The target is the group-specific protein from Bacillus cereus.

Target sequence: MNNRRLEFDYKTASCADLGHGLKRYYWMKEIQIVGNEYLDIQLAVQENQAVIGTGFSTHPLQNIYGVGTRPIYQFIMIISLYNAEAANVETKVLLNVWAMAIEWSER

Starting minibinder sequence: SFDIFKALKDFEKKLKTSDPFKAFEEFMVEVYKNPEFRGEFTYSENKDGQRMSMDIEIPEKGQKIDVKFEVDKKGNVSSSIEVEQ

Predicted structure:
Amino acid sequence: MNNRRLEFDYKTASCADLGHGLKRYYWMKEIQIVGNEYLDIQLAVQENQAVIGTGFSTHPLQNIYGVGTRPIYQFIMIISLYNAEAANVETKVLLNVWAMAIEWSER
Amino acid sequence: SFDIFKALKDFEKKLKTSDPFKAFEEFMVEVYKNPEFRGEFTYSENKDGQRMSMDIEIPEKGQKIDVKFEVDKKGNVSSSIEVEQ
């Protein structure tokens, strides 16, 4: 049974150039997640980049945990979130997610 | 030359005095300014506080450093650092 998945890619991100071949991609989306639900967040950067860091926060802060990360390719990372609230408790938050990427040629 | 353990110590101090996410991002940049290092970094934040994980590697020395930092909702910082060669 696969978790529900939200997909983000660099084409819709806010992008900051941090120098040294590093770029930060940032996404913001209102989401709803019920208690005891897992939610996968797929973050894709450019195909000539590798994801070297990821993270999330919610506004407001909630009992939502990052319970794993896994790469699909070097340029795609999945973050698995878990809502530790009681089942059937619906949580609505503004999700902030980011990915730090480095270009292949810079390494 | 870049001293990863001094950088981690400075980062820990910044977690006590500044925005954890900004401190974490600055630390990632400092690591990647130095081409002999590789790393994977994660940051998460919930009601219990902030959690940061770093898997830092120095391939030429065959050294790996597994770092975790937590900042609780009272602002207390805890860490674990594991070195493997």

Every structure and binding outcome here is computed, and none has been measured.

Compare the binder mutant G39→Y with the starting design, our first reference: which binds more tightly?

Prediction: The reference, by a wide margin. G39, in the binder's first strand, only grazes target I52. Tyrosine packs against it, but binder Y32 loses I52 and R107, and binder F37 loses its backbone hydrogen bond to R107. The ring probably crowds its neighbours.

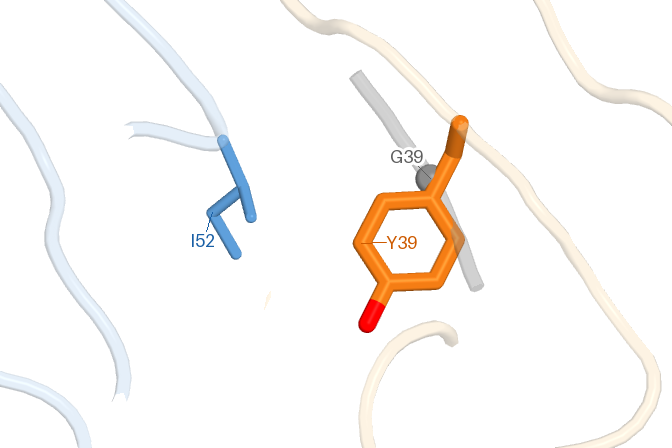
G39→Y beside target I52, with the old side chain gray, the new one orange and target residues blue. These views use one predicted model apiece and draw its polar contacts as dashes; the text counts only contacts that most of the models share.

What is the expected effect of K33→P on binding?

Prediction: It diminishes binding. Both residues rest against target H20, and binder M28 even gains a contact with I52. The contacts leave the loss unexplained, though proline may strain the binder's second helix here.

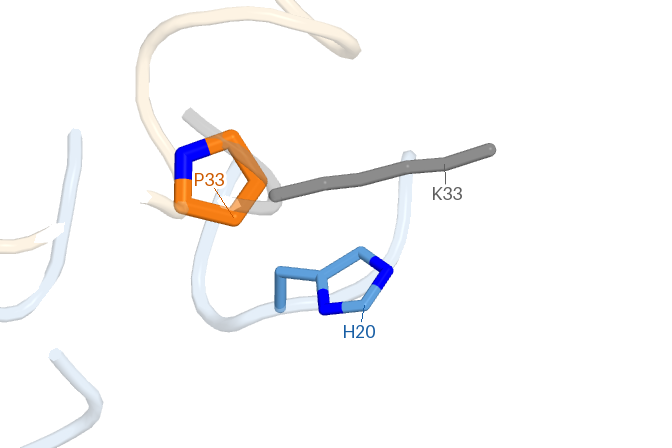
K33→P beside target H20.

True or false: K33→L binds less tightly than the reference.

Prediction: True. Leucine also keeps the contact with target H20, while binder V29 loses L18. Since leucine suits helices, helix strain cannot account for both results; lysine's charge or flexibility may matter.

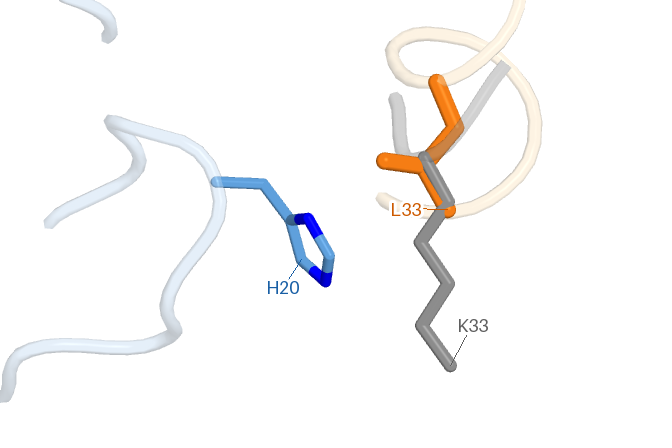
K33→L beside target H20.

Which binds more tightly, Y43→K or the reference?

Prediction: The reference, by far. Y43, in the first strand, makes backbone hydrogen bonds with target T54 and F56 and lays its ring on W98. The mutant cannot be placed reliably on the target. Lysine has the same backbone groups, so the ring may be what supports this strand pairing.

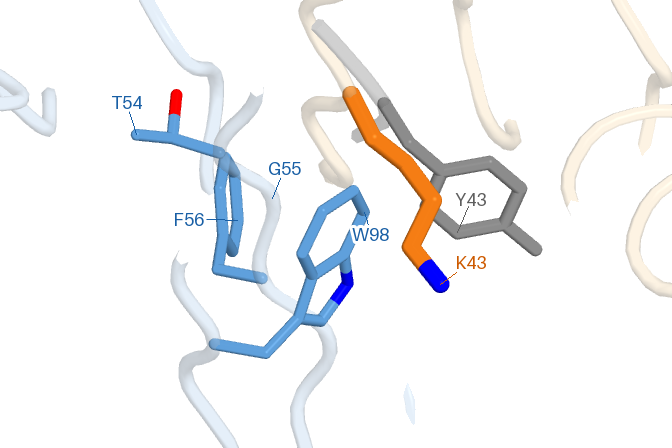
Y43→K laid onto the reference's pose, with target T54, G55, F56 and W98.

How should F37→H affect binding?

Prediction: No appreciable effect. The backbone of this loop residue hydrogen-bonds to target R107. Histidine makes no lasting contact, and binder Y32 also loses R107, suggesting that these links contribute little.

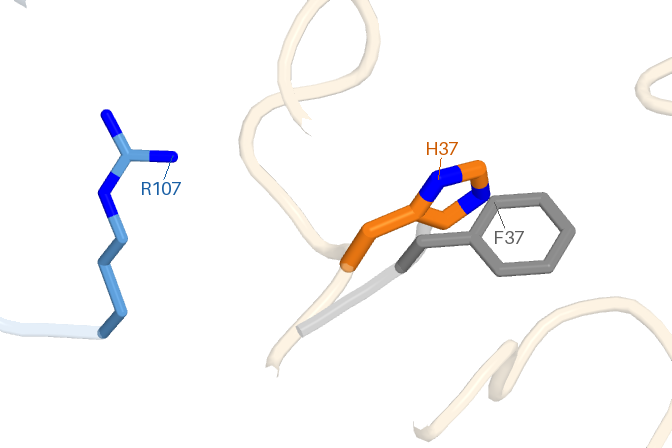
F37→H near target R107.

True or false: K47→E weakens binding.

Prediction: True. Glutamate preserves this loop's packing on target L61, Q62 and N63 and its backbone bond with Q62. However, it puts a negative charge near target E85, and repulsion is a likely cost. Binder E25 also packs less on R24, and F37 loses its bond to R107.

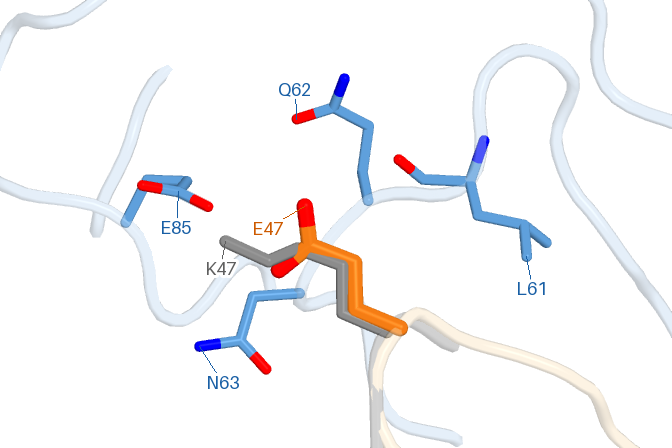
K47→E with target L61, Q62, N63 and E85.

Between R51→I and the reference, which holds the target more tightly?

Prediction: The reference does. R51, in the second strand, just brushes target Y65, and the shorter isoleucine makes no consistent contact. Binder N46 loses its hydrogen bond to the I64 backbone, and E25 its packing on R24. Arginine may help position the neighbouring loop.

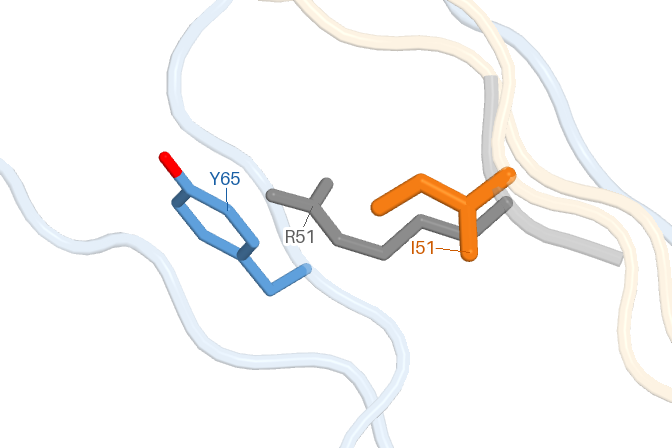
R51→I near target Y65.

What should we expect from S44→M?

Prediction: Essentially unchanged binding. Serine in the first strand packs on target F56; methionine keeps this and reaches G66, while binder Y32 and F37 lose R107. There seems to be room for a longer side chain, but no net reward.

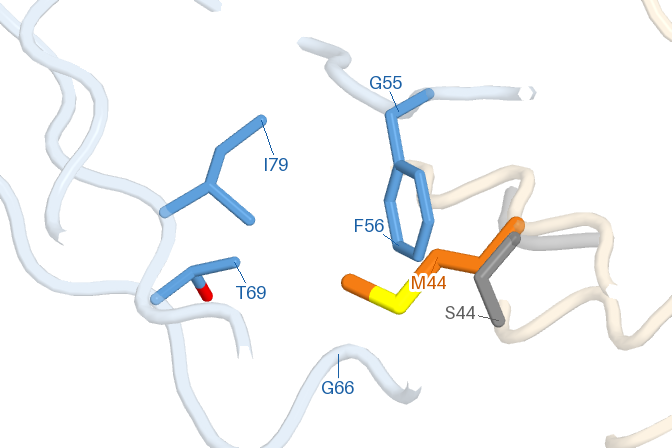
S44→M with target G55, F56, G66, T69 and I79.

True or false: Y32→F binds less tightly than the reference.

Prediction: False; it binds more tightly. Y32, in the second helix, packs on target L22, I52, I102 and R107. Phenylalanine keeps only L22 and I52, a hydrophobic pair that may prefer a ring without a hydroxyl. Binder E25 packs less on R24, but M28 gains I52, E40 hydrogen-bonds to T69, and R51 settles on Y65. This mutant becomes the reference.

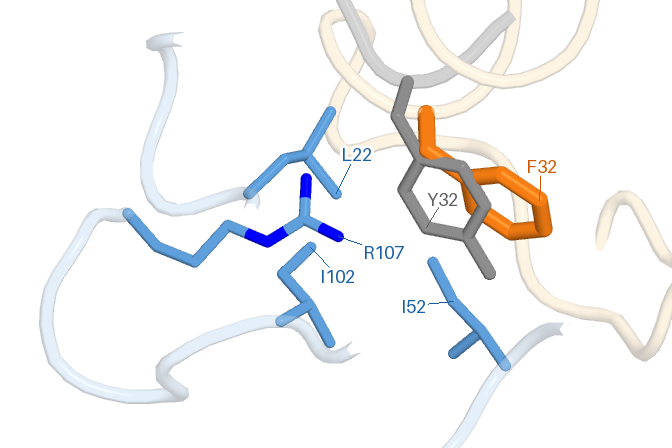
Y32→F with target L22, I52, I102 and R107.

Now compare E25→T with this reference: which binds more tightly?

Prediction: The reference. E25, also in the second helix, packs on target L18 and forms a salt bridge with R24. Short, uncharged threonine hardly reaches L18, R24 or M100. Binder R38 gains target W104, but that apparently cannot make up for the lost bridge and packing.

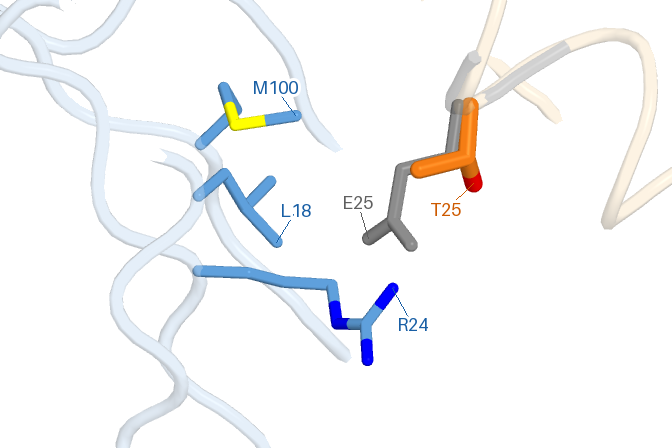
E25→T with target L18, R24 and M100.

What is the expected effect of E40→L?

Prediction: It enhances binding. In the first strand, glutamate's hydrogen bond to target T69 gives way to leucine packing on I52, G53 and M77. Covering this largely nonpolar patch is probably worth more than the polar bond. The replacement joins Y32→F in the reference.

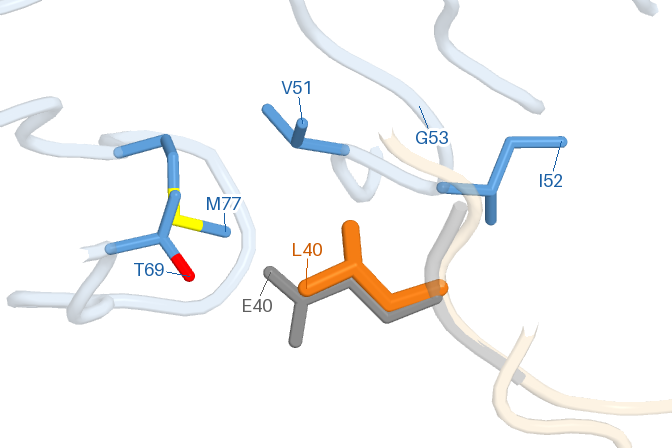
E40→L with target V51, I52, G53, T69 and M77.

True or false: F24→W loosens the binder's hold.

Prediction: False; the hold tightens. In the second helix, F24 packs on target W98, whereas tryptophan packs on M100. Binder F21 also gains M100, while M28 leaves W98. The broader ring may help the helix fit around the target's methionine. We carry this replacement forward too.

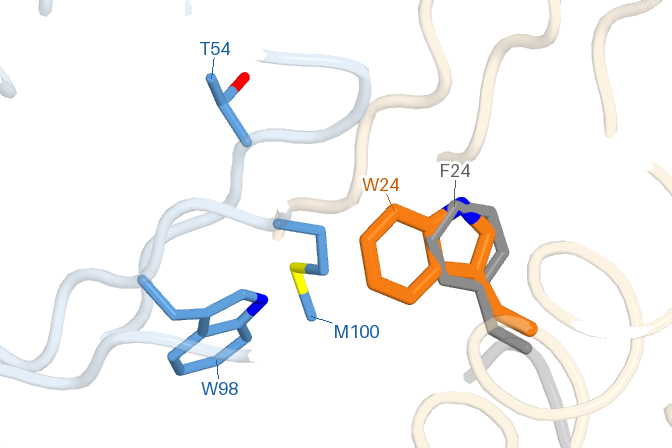
F24→W with target T54, W98 and M100.

Which binds more tightly, F37→Y or the updated reference?

Prediction: Neither; they look equivalent. F37 now has no persistent target contact, and tyrosine restores the backbone bond to R107. As with histidine, that bond seems to make little difference, and we keep phenylalanine.

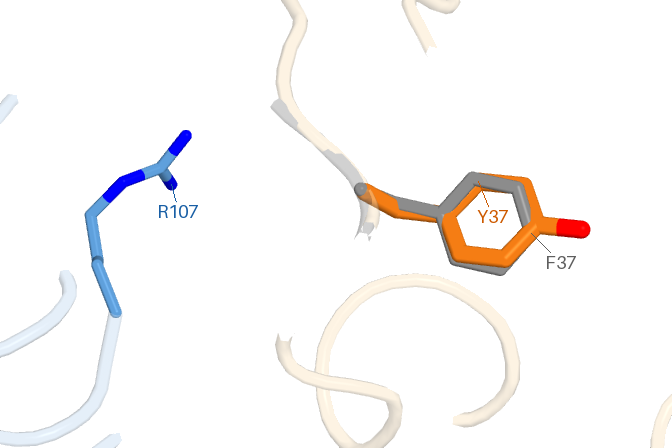
F37→Y near target R107.

What should F41→Y do to binding?

Prediction: Diminish it sharply. Both residues pair through the strand backbone with target I52 and T54, and tyrosine adds packing on I52, G53 and M100. Yet binder F21 and W24 lose M100, and M28 loses I52. The added hydroxyl plausibly pushes the helix off its hydrophobic contacts.

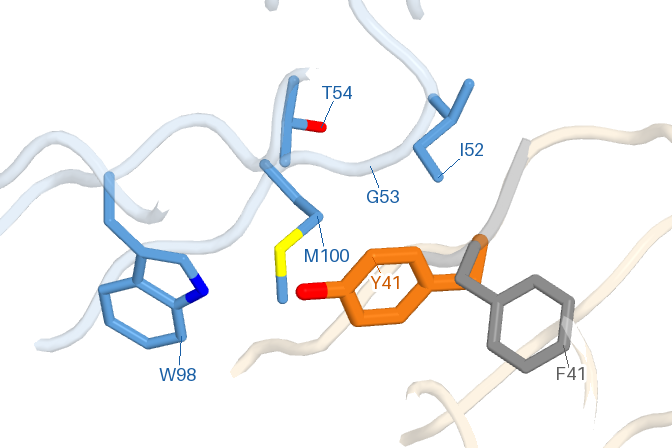
F41→Y with target I52, G53, T54, W98 and M100.

True or false: E25→R binds less tightly than the reference.

Prediction: True, and much less. Glutamate packs on target L18, R24 and M100 and bridges to R24; arginine loses all this and sets one positive charge beside another. Binder F21 loses M100 and M28 loses I52, despite gains for E45 on S57 and N46 on Y65. Threonine removes the attraction, and arginine probably adds repulsion.

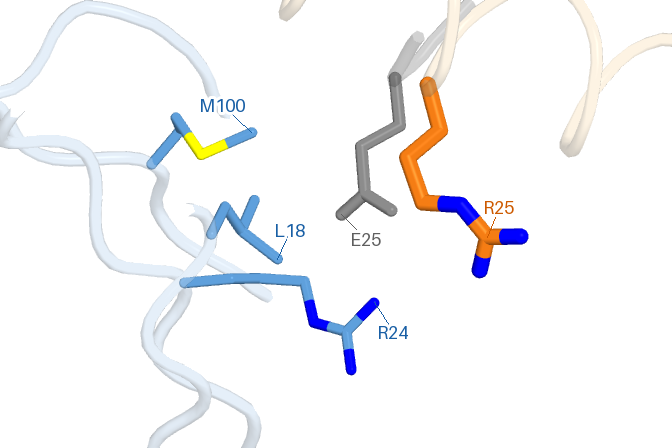
E25→R with target L18, R24 and M100.

Set F32→W against the reference: which binds more tightly?

Prediction: They look about equal. Tryptophan keeps target L22 and I52, adds I102 and R107, and bonds to R107 through its backbone, as does binder P35. Binder L40 loses G53. Tyrosine also reaches I102 and R107, so extending that far seems to offer no advantage over phenylalanine, which stays.

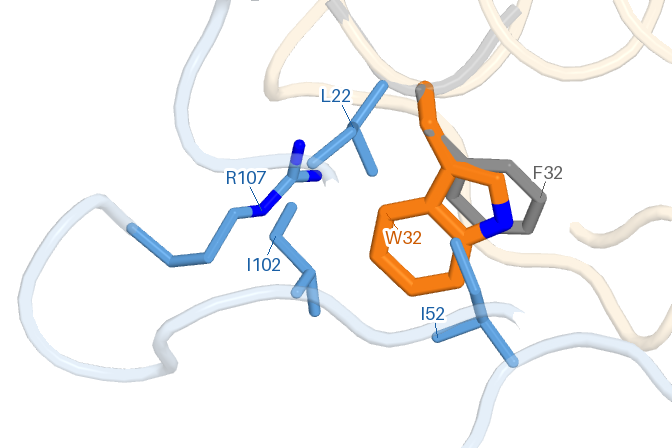
F32→W with target L22, I52, I102 and R107.

What effect do we expect from L40→I?

Prediction: Weaker binding. Leucine in the reference packs on target I52, G53, T69 and M77, while isoleucine retains only I52. The two are equally large, so branching closer to the backbone probably leaves the patch poorly covered.

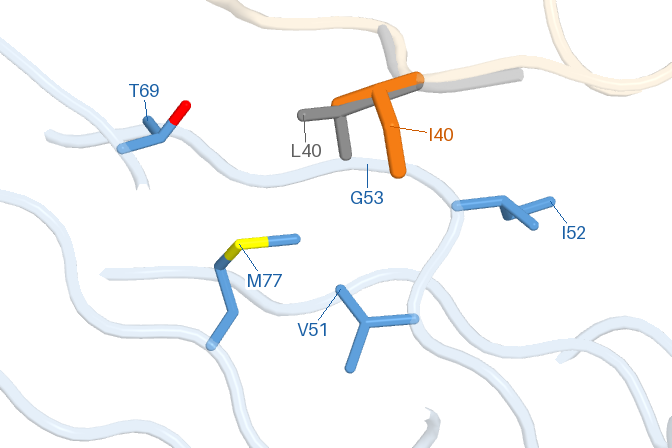
L40→I with target V51, I52, G53, T69 and M77.

The best design overall carries F24→W, Y32→F and E40→L. It has a confidently modelled interface and is predicted to bind far better than the starting design.

Final sequence: SFDIFKALKDFEKKLKTSDPFKAWEEFMVEVFKNPEFRGLFTYSENKDGQRMSMDIEIPEKGQKIDVKFEVDKKGNVSSSIEVEQ

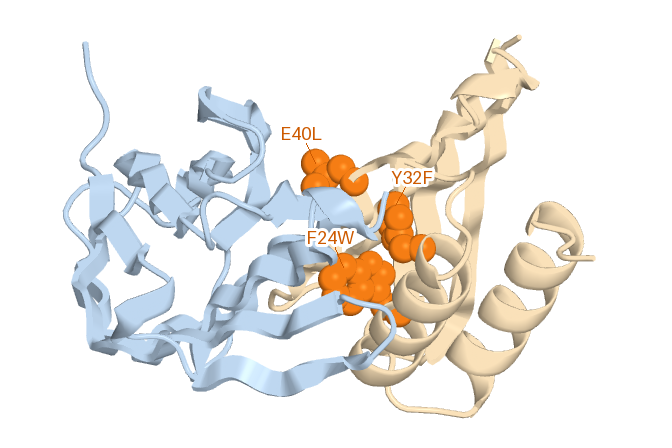
The final complex, with the target pale blue, the binder pale orange and side chains that differ from the start as orange spheres.

So what does this target want? The predictions favor a binder strand whose F41, Y43 and E45 pair through the backbone with target I52, T54 and F56, beside a helix whose F21, W24, M28, V29 and F32 cover the target's hydrophobic L18, L22, I52, W98 and M100. On the binder, they favor tryptophan at 24, phenylalanine or tryptophan at 32, and leucine at 40. Glutamate at 25 should face target R24, with K33 beside target H20, K47 against target L61 and Q62, and R51 on target Y65. Binder positions 37 and 44 tolerate the replacements tried.

The predictions argue against a bulky ring at binder position 39, isoleucine at 40, a hydroxyl on the ring at 41, lysine at 43, and like charges near target R24 or E85. Extra contacts at one position appear to be a poor trade when they cost the helix its packing.